# Redesigning a minibinder against a dehydrogenase domain

The target is a 3-hydroxyacyl-CoA dehydrogenase NAD binding domain-containing protein from Pentapetalae.

Target sequence: MAEIKRIGVVGGGQMGSGIAQIAAVNGFEVWIHDSDSEALSRAKTSISSGIQNLVSKRKLTSGEGVEAVNSITYALSLEDFCSVDIVIEAIVESEDVKKKLFFQLDGIVKSSAILASNTSSISITRLASATKRPTQVNTIVLSSPLQVM

Starting minibinder, 72 residues: QRRRPEPWRARLINGLGEVLFEEEFEARGDDDAEDKLAELISKEKNATRKYFLIFAVGEILEKALKARLRQQ

In silico complex, binder last:
């Protein structure tokens, strides 16, 4: 049972940037990676702006905002994730692409690490089949029963 | 016209289809749900449950971001 302190995020789009921001403002060390350097640069801008918005809305103090920004590393390689406790993928909604990523991550991250996907349309069991750690491949389902159609 | 509290449910599911954690709470929309989860996170000592709750906060904020983008 690993203590979760270090969170890796794959994907510098709006979803990945949002996840990285939330993790940082909740006191975790964060690594975010995208293979497209321009996407990673946009993520840095988006996350900094998002944290400043939380400060302006008084959901964070100014000091907490600075601390959150400084807790984020914009990683140039997935190899930088070797010590993270969990990786959350926020890449394109393609089963083939996500399976290839999870296969690669399975060989990089430590044995206790969790691989998580934010997919609602792809079976987590099918994604887990690309790894040797299927009990450590997770997704989350969030719903309000009053909003069921 | 005050929004009524509604039940929320978060489930963490692994690659074998097993539900590892379930959290139920009441909240009035996404902002209140985020606040309720943030309080639960601050109290949580179990690392896996803490990750689960943080992941749930991420889902709420991502949902809100996607809704705003669709309005543009």
């Amino acid at each position: 049972m690993a203590e979760i302190k270090r969170i890796g995020v794959v994907g510098g789009g709006q979803m990945g940037s949002g996840i990285a921001q939330i993790a940082a403002v909740n006191g975790f060390e964060v690594w975010i990676h995208d293979s497209d350097s321009e996407a990673l640069s946009r993520a840095k801008t988006s996350i900094s702006s998002g944290i400043q918005n939380l400060v302006s809305k008084r959901k964070l103090t100014s000091g907490e905002g600075v601390e959150a920004v400084n807790s984020i590393t914009y990683a140039l390689s997935l190899e930088d994730f070797c010590s993270v406790d969990i990786v959350i993928e926020a890449i394109v909604e393609s089963e083939d692409v996500k399976k290839k990523l999870f296969f690669q991550l399975d060989g990089i991250v430590k044995s206790s690490a969790i691989l998580a996907s934010n997919t609602s349309s792809i079976s987590i069991t099918r994604l887990a089949s690309a790894t040797k750690r299927p009990t450590q491949v997770n997704t989350i389902v969030l719903s309000s029963p009053l909003q069921v159609m | 016209q005050r929004r009524r509290p509604e039940p929320w449910r978060a489930r963490l599911i692994n690659g074998l289809g097993e539900v590892l954690f379930e959290e139920e709470f009441e909240a009035r929309g996404d902002d209140d749900a985020e606040d309720k989860l943030a309080e639960l996170i601050s109290k949580e000592k179990n690392a896996t449950r803490k990750y689960f709750l943080i992941f749930a906060v991420g889902e709420i904020l991502e949902k809100a971001l996607k809704a705003r983008l669709r309005q543009q």

The site has two parts. The binder's first strand pairs, backbone to backbone, with the target strand bearing T139, V141 and S143. The binder's second helix lies across a largely hydrophobic surface that includes target I4, I22, F28, I88 and I140. Below, residues belong to the binder unless marked as the target's.

However plausible they look, all structures and binding effects here are computed, not measured.

## Design 1: L12H/L61S

Predicted affinity for the target after L12H/L61S is reduced. On the first strand, L12 rests against target N138, whereas histidine meets target I140. On the second helix, position 61 trades target I22 for M15, and nearby E62 ends up close to the like-charged target E93. Lost hydrophobic packing or charge repulsion could be responsible. The starting design stays.

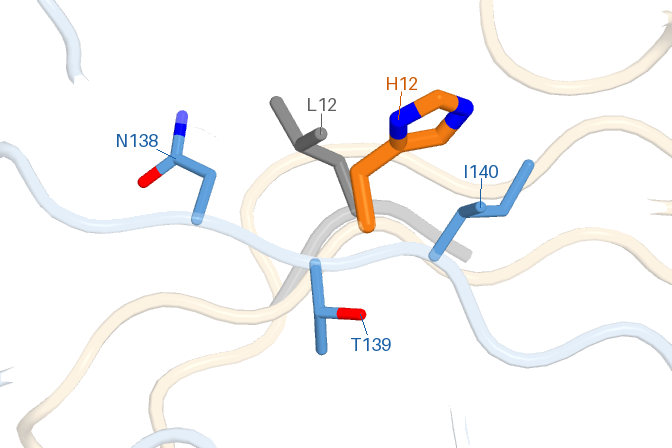
L12H beside target N138, T139 and I140, with the old side chain gray, the new one orange and target residues blue. These views use one predicted model apiece and draw its polar contacts as dashes; the discussion ignores those that don't recur across predictions.

## Design 2: F55R

What F55R does, basically, is leave predicted binding about as it was. Midway along the second helix, F55 fills a pocket lined by target I88, A116, S117, N118, T139 and I140. Arginine still touches target I88 and I140, and hydrogen-bonds to target N138 and the S117 backbone. These bonds may offset the lost ring packing. F55 is retained.

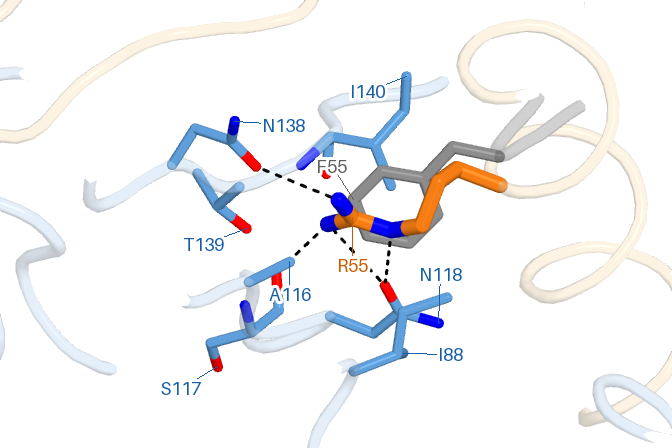
F55R among target I88, S117, N138 and I140.

## Design 3: R9A/F52W

Modelling R9A/F52W suggests poorer binding to the target. Alanine preserves the first strand's backbone bond to target S143, and tryptophan on the second helix meets target I140 as phenylalanine does. Elsewhere, L61 leaves target I22 while other contacts form. These shifts offer no clear explanation, and the pair is dropped.

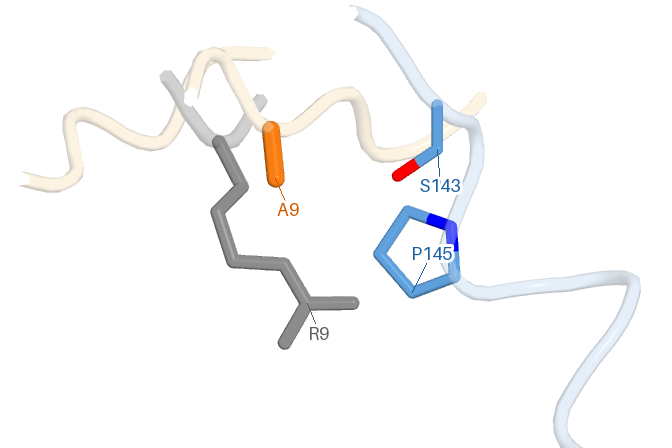
R9A beside target S143 and P145.

## Design 4: L20R/K66R

Following L20R/K66R, computed affinity stays near that of the best design so far. On the second strand, L20 only grazes target N138, and arginine finds no lasting partner. On the second helix, R66 makes a hydrogen bond to target S120 that lysine lacks. An extra bond need not bring a net gain, and neither substitution is kept.

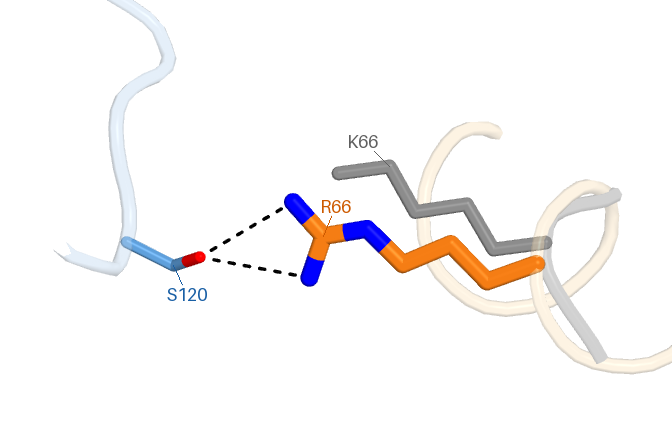
K66R near target S120, with the old binder superimposed on the new pose.

## Design 5: F55P/L65F

Expected affinity after F55P/L65F is lower. Within the pocket, proline holds on to target I140 alone, while F65, farther along the helix, settles against target Q14. Proline lacks the backbone NH that a helix uses for hydrogen bonding, making it the likelier culprit, though the pair does not isolate it. Both are discarded.

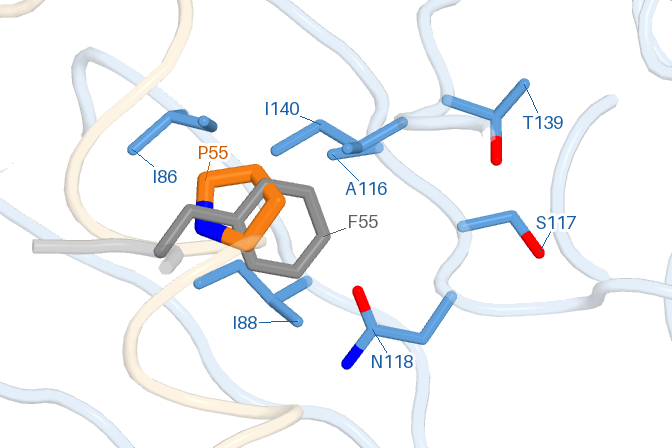
F55P among target I88, A116, N118 and I140.

## Design 6: I54M/E62Y

In essence, I54M/E62Y leaves modelled binding little changed. On the second helix, flexible M54 reaches target I7, I22 and A23 as well as F28. Y62 stays against target M15 but gives up glutamate's hydrogen bond to target N118. Gain and loss may cancel, and the starting design stands.

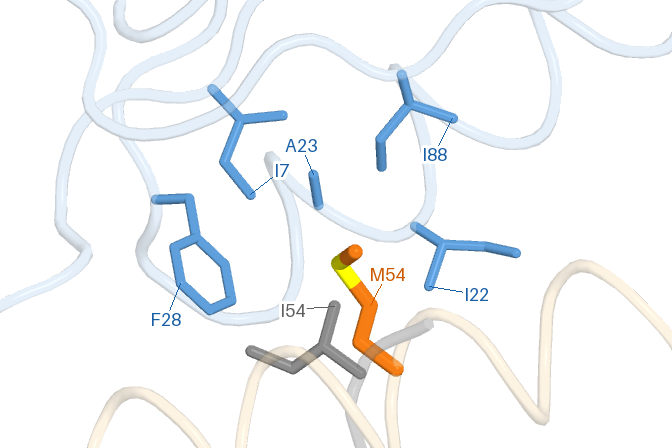
I54M among target I7, I22, A23 and F28.

## Design 7: L65Y

The prediction for L65Y suggests better binding. Tyrosine, like leucine, only brushes target Q14, so its own contacts do not explain the gain. Elsewhere, Y51 acquires a hydrogen bond to target N138 and L61 moves from target I22 to G18, so the helix may sit a little differently. L65Y is carried forward.

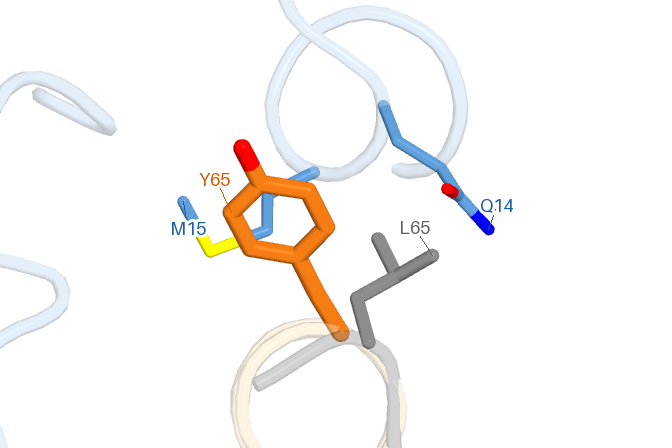
L65Y near target Q14 and M15, with the old binder superimposed on the new pose.

## Design 8: R3Q/I13A

Following R3Q/I13A, predicted affinity decreases relative to the best design so far. Position 3, in a loop, has no lasting target contact with either side chain. On the first strand, A13 maintains the backbone bond to target T139 but loses isoleucine's contact with target V141. That lost packing is the more probable cause. Neither substitution is kept.

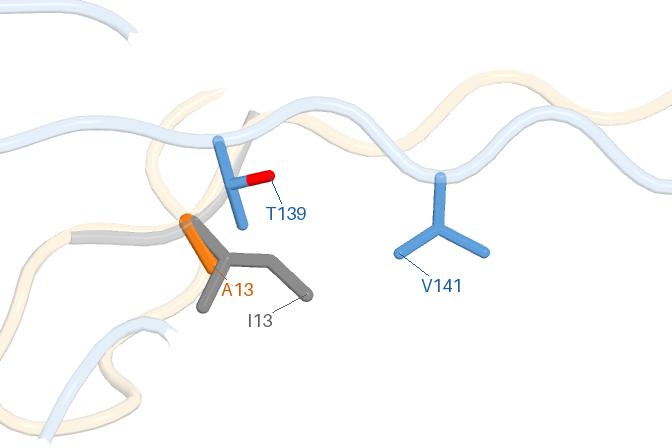
I13A beside target T139 and V141.

## Design 9: Y51R

Computed affinity for the target after Y51R is reduced. On the second helix, Y51 lies against target I4, I86 and I88 and hydrogen-bonds to target N138. Arginine keeps only target I86, and T48 also loses target I4. A charged group probably suits this cluster of isoleucines poorly. Y51 is retained.

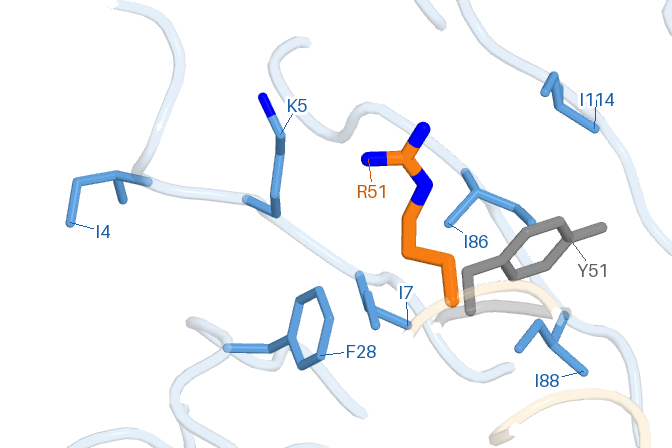
Y51R among target I4, F28, I86 and I88.

## Design 10: F55L

What F55L does is leave expected binding roughly where it was. Leucine keeps the pocket's hydrophobic residues, target I88, A116 and I140, while losing target S117, N118 and T139. The G58 backbone picks up a hydrogen bond to target N118. An aromatic ring seems dispensable here, but leucine offers no advantage and is not adopted.

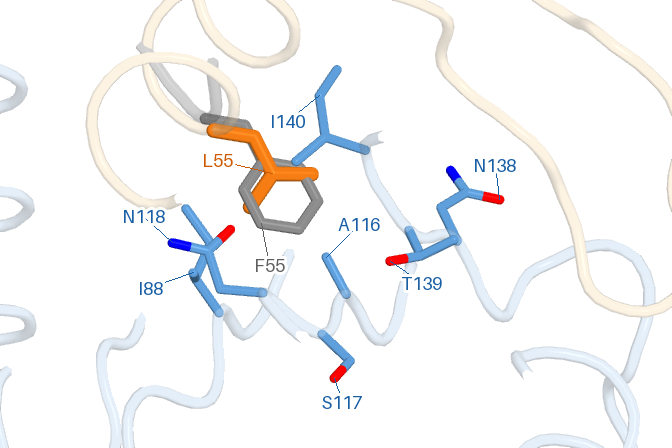
F55L among target I88, A116, N118 and I140.

## Design 11: R9G/K50R

Modelling R9G/K50R points to poorer binding. G9 keeps the backbone bond to target S143, and on the second helix R50 reproduces lysine's contacts with target F28 and the N26 backbone. I60, however, loses target L142. Glycine's flexibility may loosen the strand, though the direct contacts do not show this. The pair is dropped.

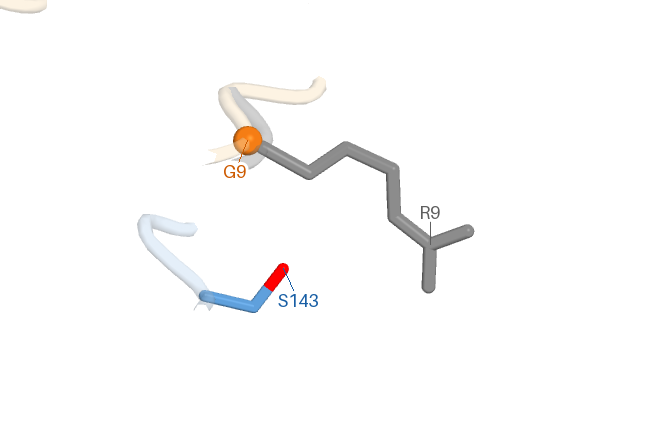
R9G beside target S143.

## Design 12: F55I

With F55I, computed affinity falls below that of the best design so far. Isoleucine touches target I88 and I140 but loses the rest of the pocket, including target A116, which leucine reaches. Branching close to the backbone may fit this pocket, or the helix itself, less well. F55 remains.

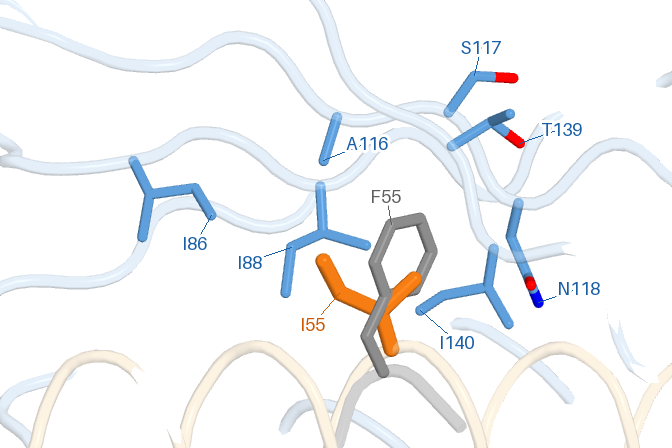
F55I among target I88, A116, S117 and I140.

## Design 13: A47S

Predicted affinity after A47S is improved. A47, early in the second helix, rests against target I4. Serine preserves that contact and adds a hydrogen bond to the same residue's backbone. Its small hydroxyl probably helps by satisfying a backbone group without disturbing the packing. A47S joins L65Y.

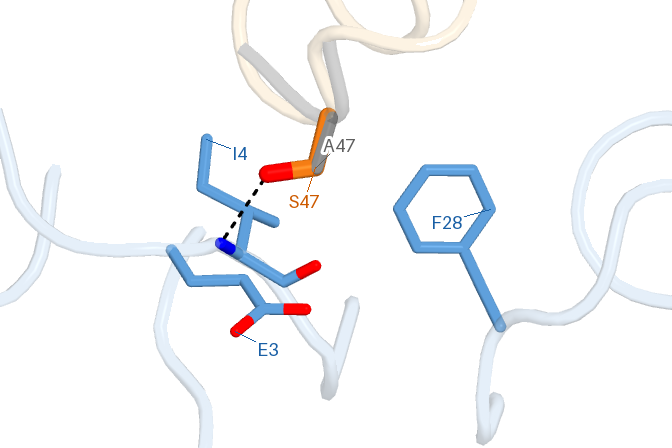
A47S beside target E3, I4 and F28.

## Design 14: Y51V/F55R

What Y51V/F55R does, basically, is boost modelled binding. Valine sits against target I4 and F28, giving up tyrosine's reach to target I86, I88 and A116 and its hydrogen bond to target N138. R55 now bonds to target N138 and the S117 backbone while lying along target I88, A116 and I140.

F55R alone is about neutral in the starting design, so shrinking position 51 may give arginine better access to its polar partners. Valine is never tested alone and the background differs, so this remains an inference. Both are carried forward.

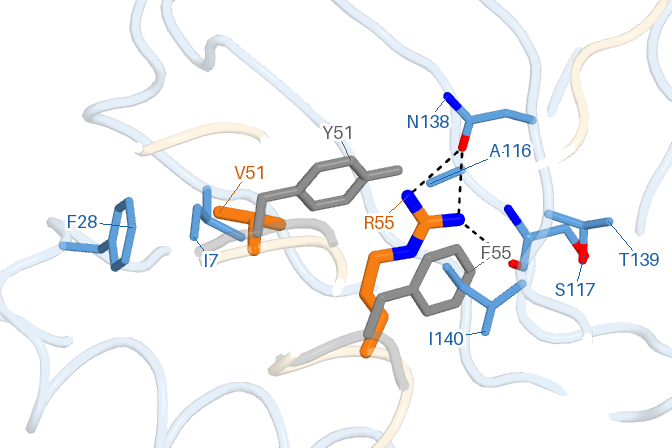
Y51V/F55R among target F28, A116, S117, N138 and I140.

## Design 15: G15S/D30L

The calculation for G15S/D30L suggests better binding. In the loop after the first strand, S15 keeps glycine's backbone bonds to target T125 and V137, and now uses its side chain to bond to the target P134 backbone. Neighbouring L16 loses target T135. Position 30, on the first helix, has no stable target contact before or after. The contacts do not settle which substitution helps, and both are kept.

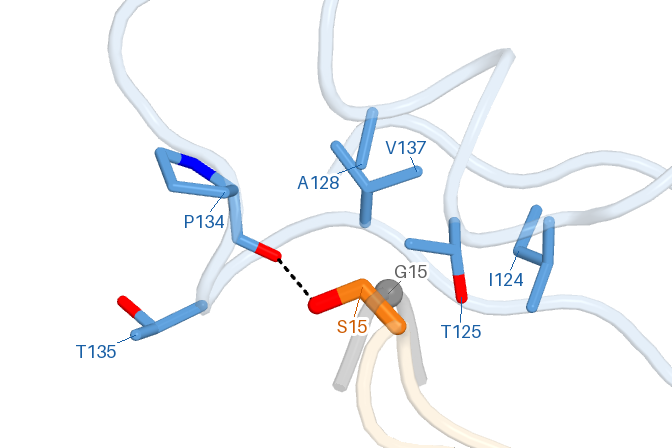
G15S among target T125, P134, T135 and V137.

## Design 16: I13E

Following I13E, expected affinity decreases against the best design so far. The backbone bond to target T139 survives, but contact with target V141 disappears, as it does with alanine. R55 also loses target I140, and E59 its bond to target N118. Both replacements at position 13 suggest that a hydrophobic side chain matters there. I13 stays.

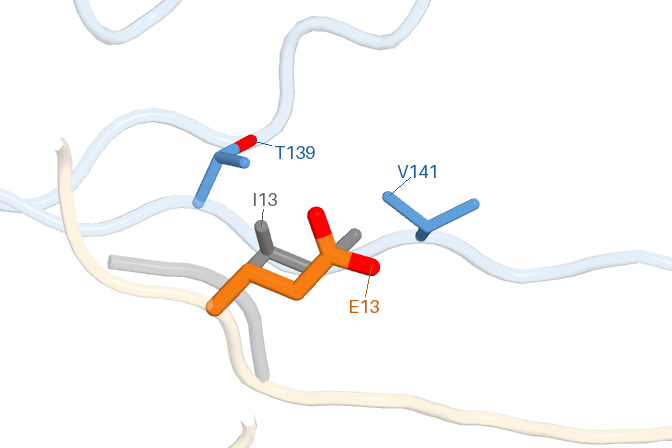
I13E beside target T139 and V141.

## Design 17: R9Y/L12T

Modelled affinity after R9Y/L12T is reduced. Y9 still pairs with the target S143 backbone, and T12 still touches target N138. Farther away, F52 loses target I140 and E59 its bond to target N118, while V51 gains target I7 and I86. The cost may be indirect, since the substituted positions keep their partners. The pair is discarded.

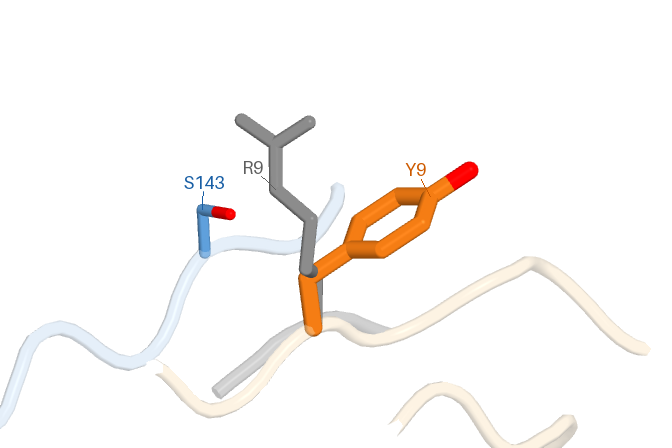
R9Y beside target S143.

## Design 18: F52Y/A56S

Put simply, F52Y/A56S reduces predicted binding. Y52 only skims target I140, where phenylalanine sits firmly, and S56, like alanine, hardly reaches target I140 and L142. The bond from E59 to target N118 is lost. Added hydroxyls may be unwelcome on this hydrophobic part of the helix. Neither is adopted.

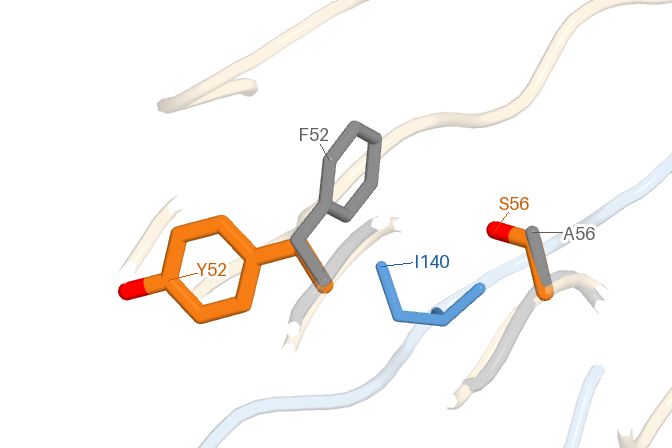
F52Y/A56S beside target I140.

## Design 19: F52K/I54V

Modelling F52K/I54V suggests poorer binding. Lysine still reaches target I140, but brings a charge to a nonpolar contact. I54 spans target I19, I22, A23 and F28, whereas the shorter valine meets only target I22. E59 again loses its bond to target N118. Either substitution could be responsible, and both are dropped.

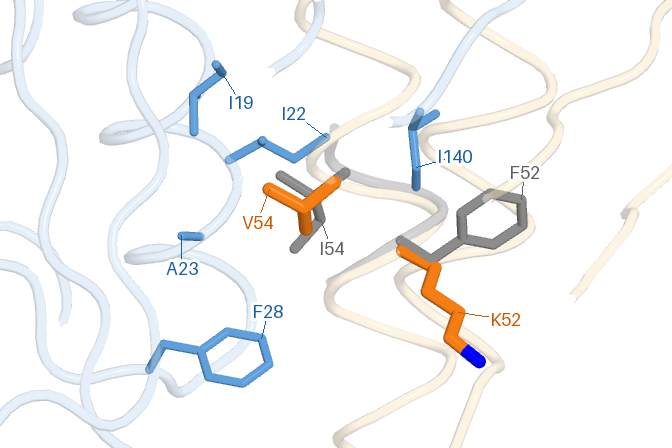
F52K/I54V among target I19, I22, A23, F28 and I140.

## The resulting binder

The best design overall is design 15, which carries G15S/D30L/A47S/Y51V/F55R/L65Y. It is predicted to bind far better than the starting design, and its interface is modelled with confidence.

Final sequence: QRRRPEPWRARLINSLGEVLFEEEFEARGLDDAEDKLAELISKEKNSTRKVFLIRAVGEILEKAYKARLRQQ

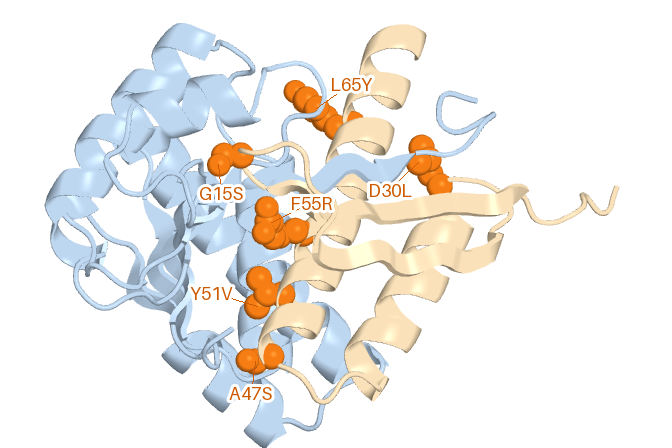
The whole final complex, with the target pale blue, the binder pale orange and side chains that differ from the start as orange spheres.

## What this target wants from a binder

The predictions favor a first strand that pairs with target S143, V141 and T139 through the backbone of binder positions 9, 11 and 13. Side chains count too: hydrophobic I13 covers target V141, and designs with alanine or glutamate there fare worse. R9 and L12 are safest left alone, although their replacements are tested only in pairs.

Along the second helix, the predictions favor nonpolar side chains at 51, 52 and 54, facing target I4, I140 and the patch around target I22 and F28. Position 55 accepts phenylalanine, leucine or arginine. The preferred combination puts valine at 51 and arginine at 55, which reaches target N138 and the S117 backbone.

Toward the edges, they favor serine at 47, bonded to the target backbone, and tyrosine at 65, for reasons that are less clear. Serine at 15 is favored together with leucine at 30.

They argue against arginine at 51 and isoleucine at 55. On the weaker evidence of paired substitutions, they also disfavor proline at 55, valine at 54, serine at 61, and tryptophan, tyrosine or lysine in place of F52.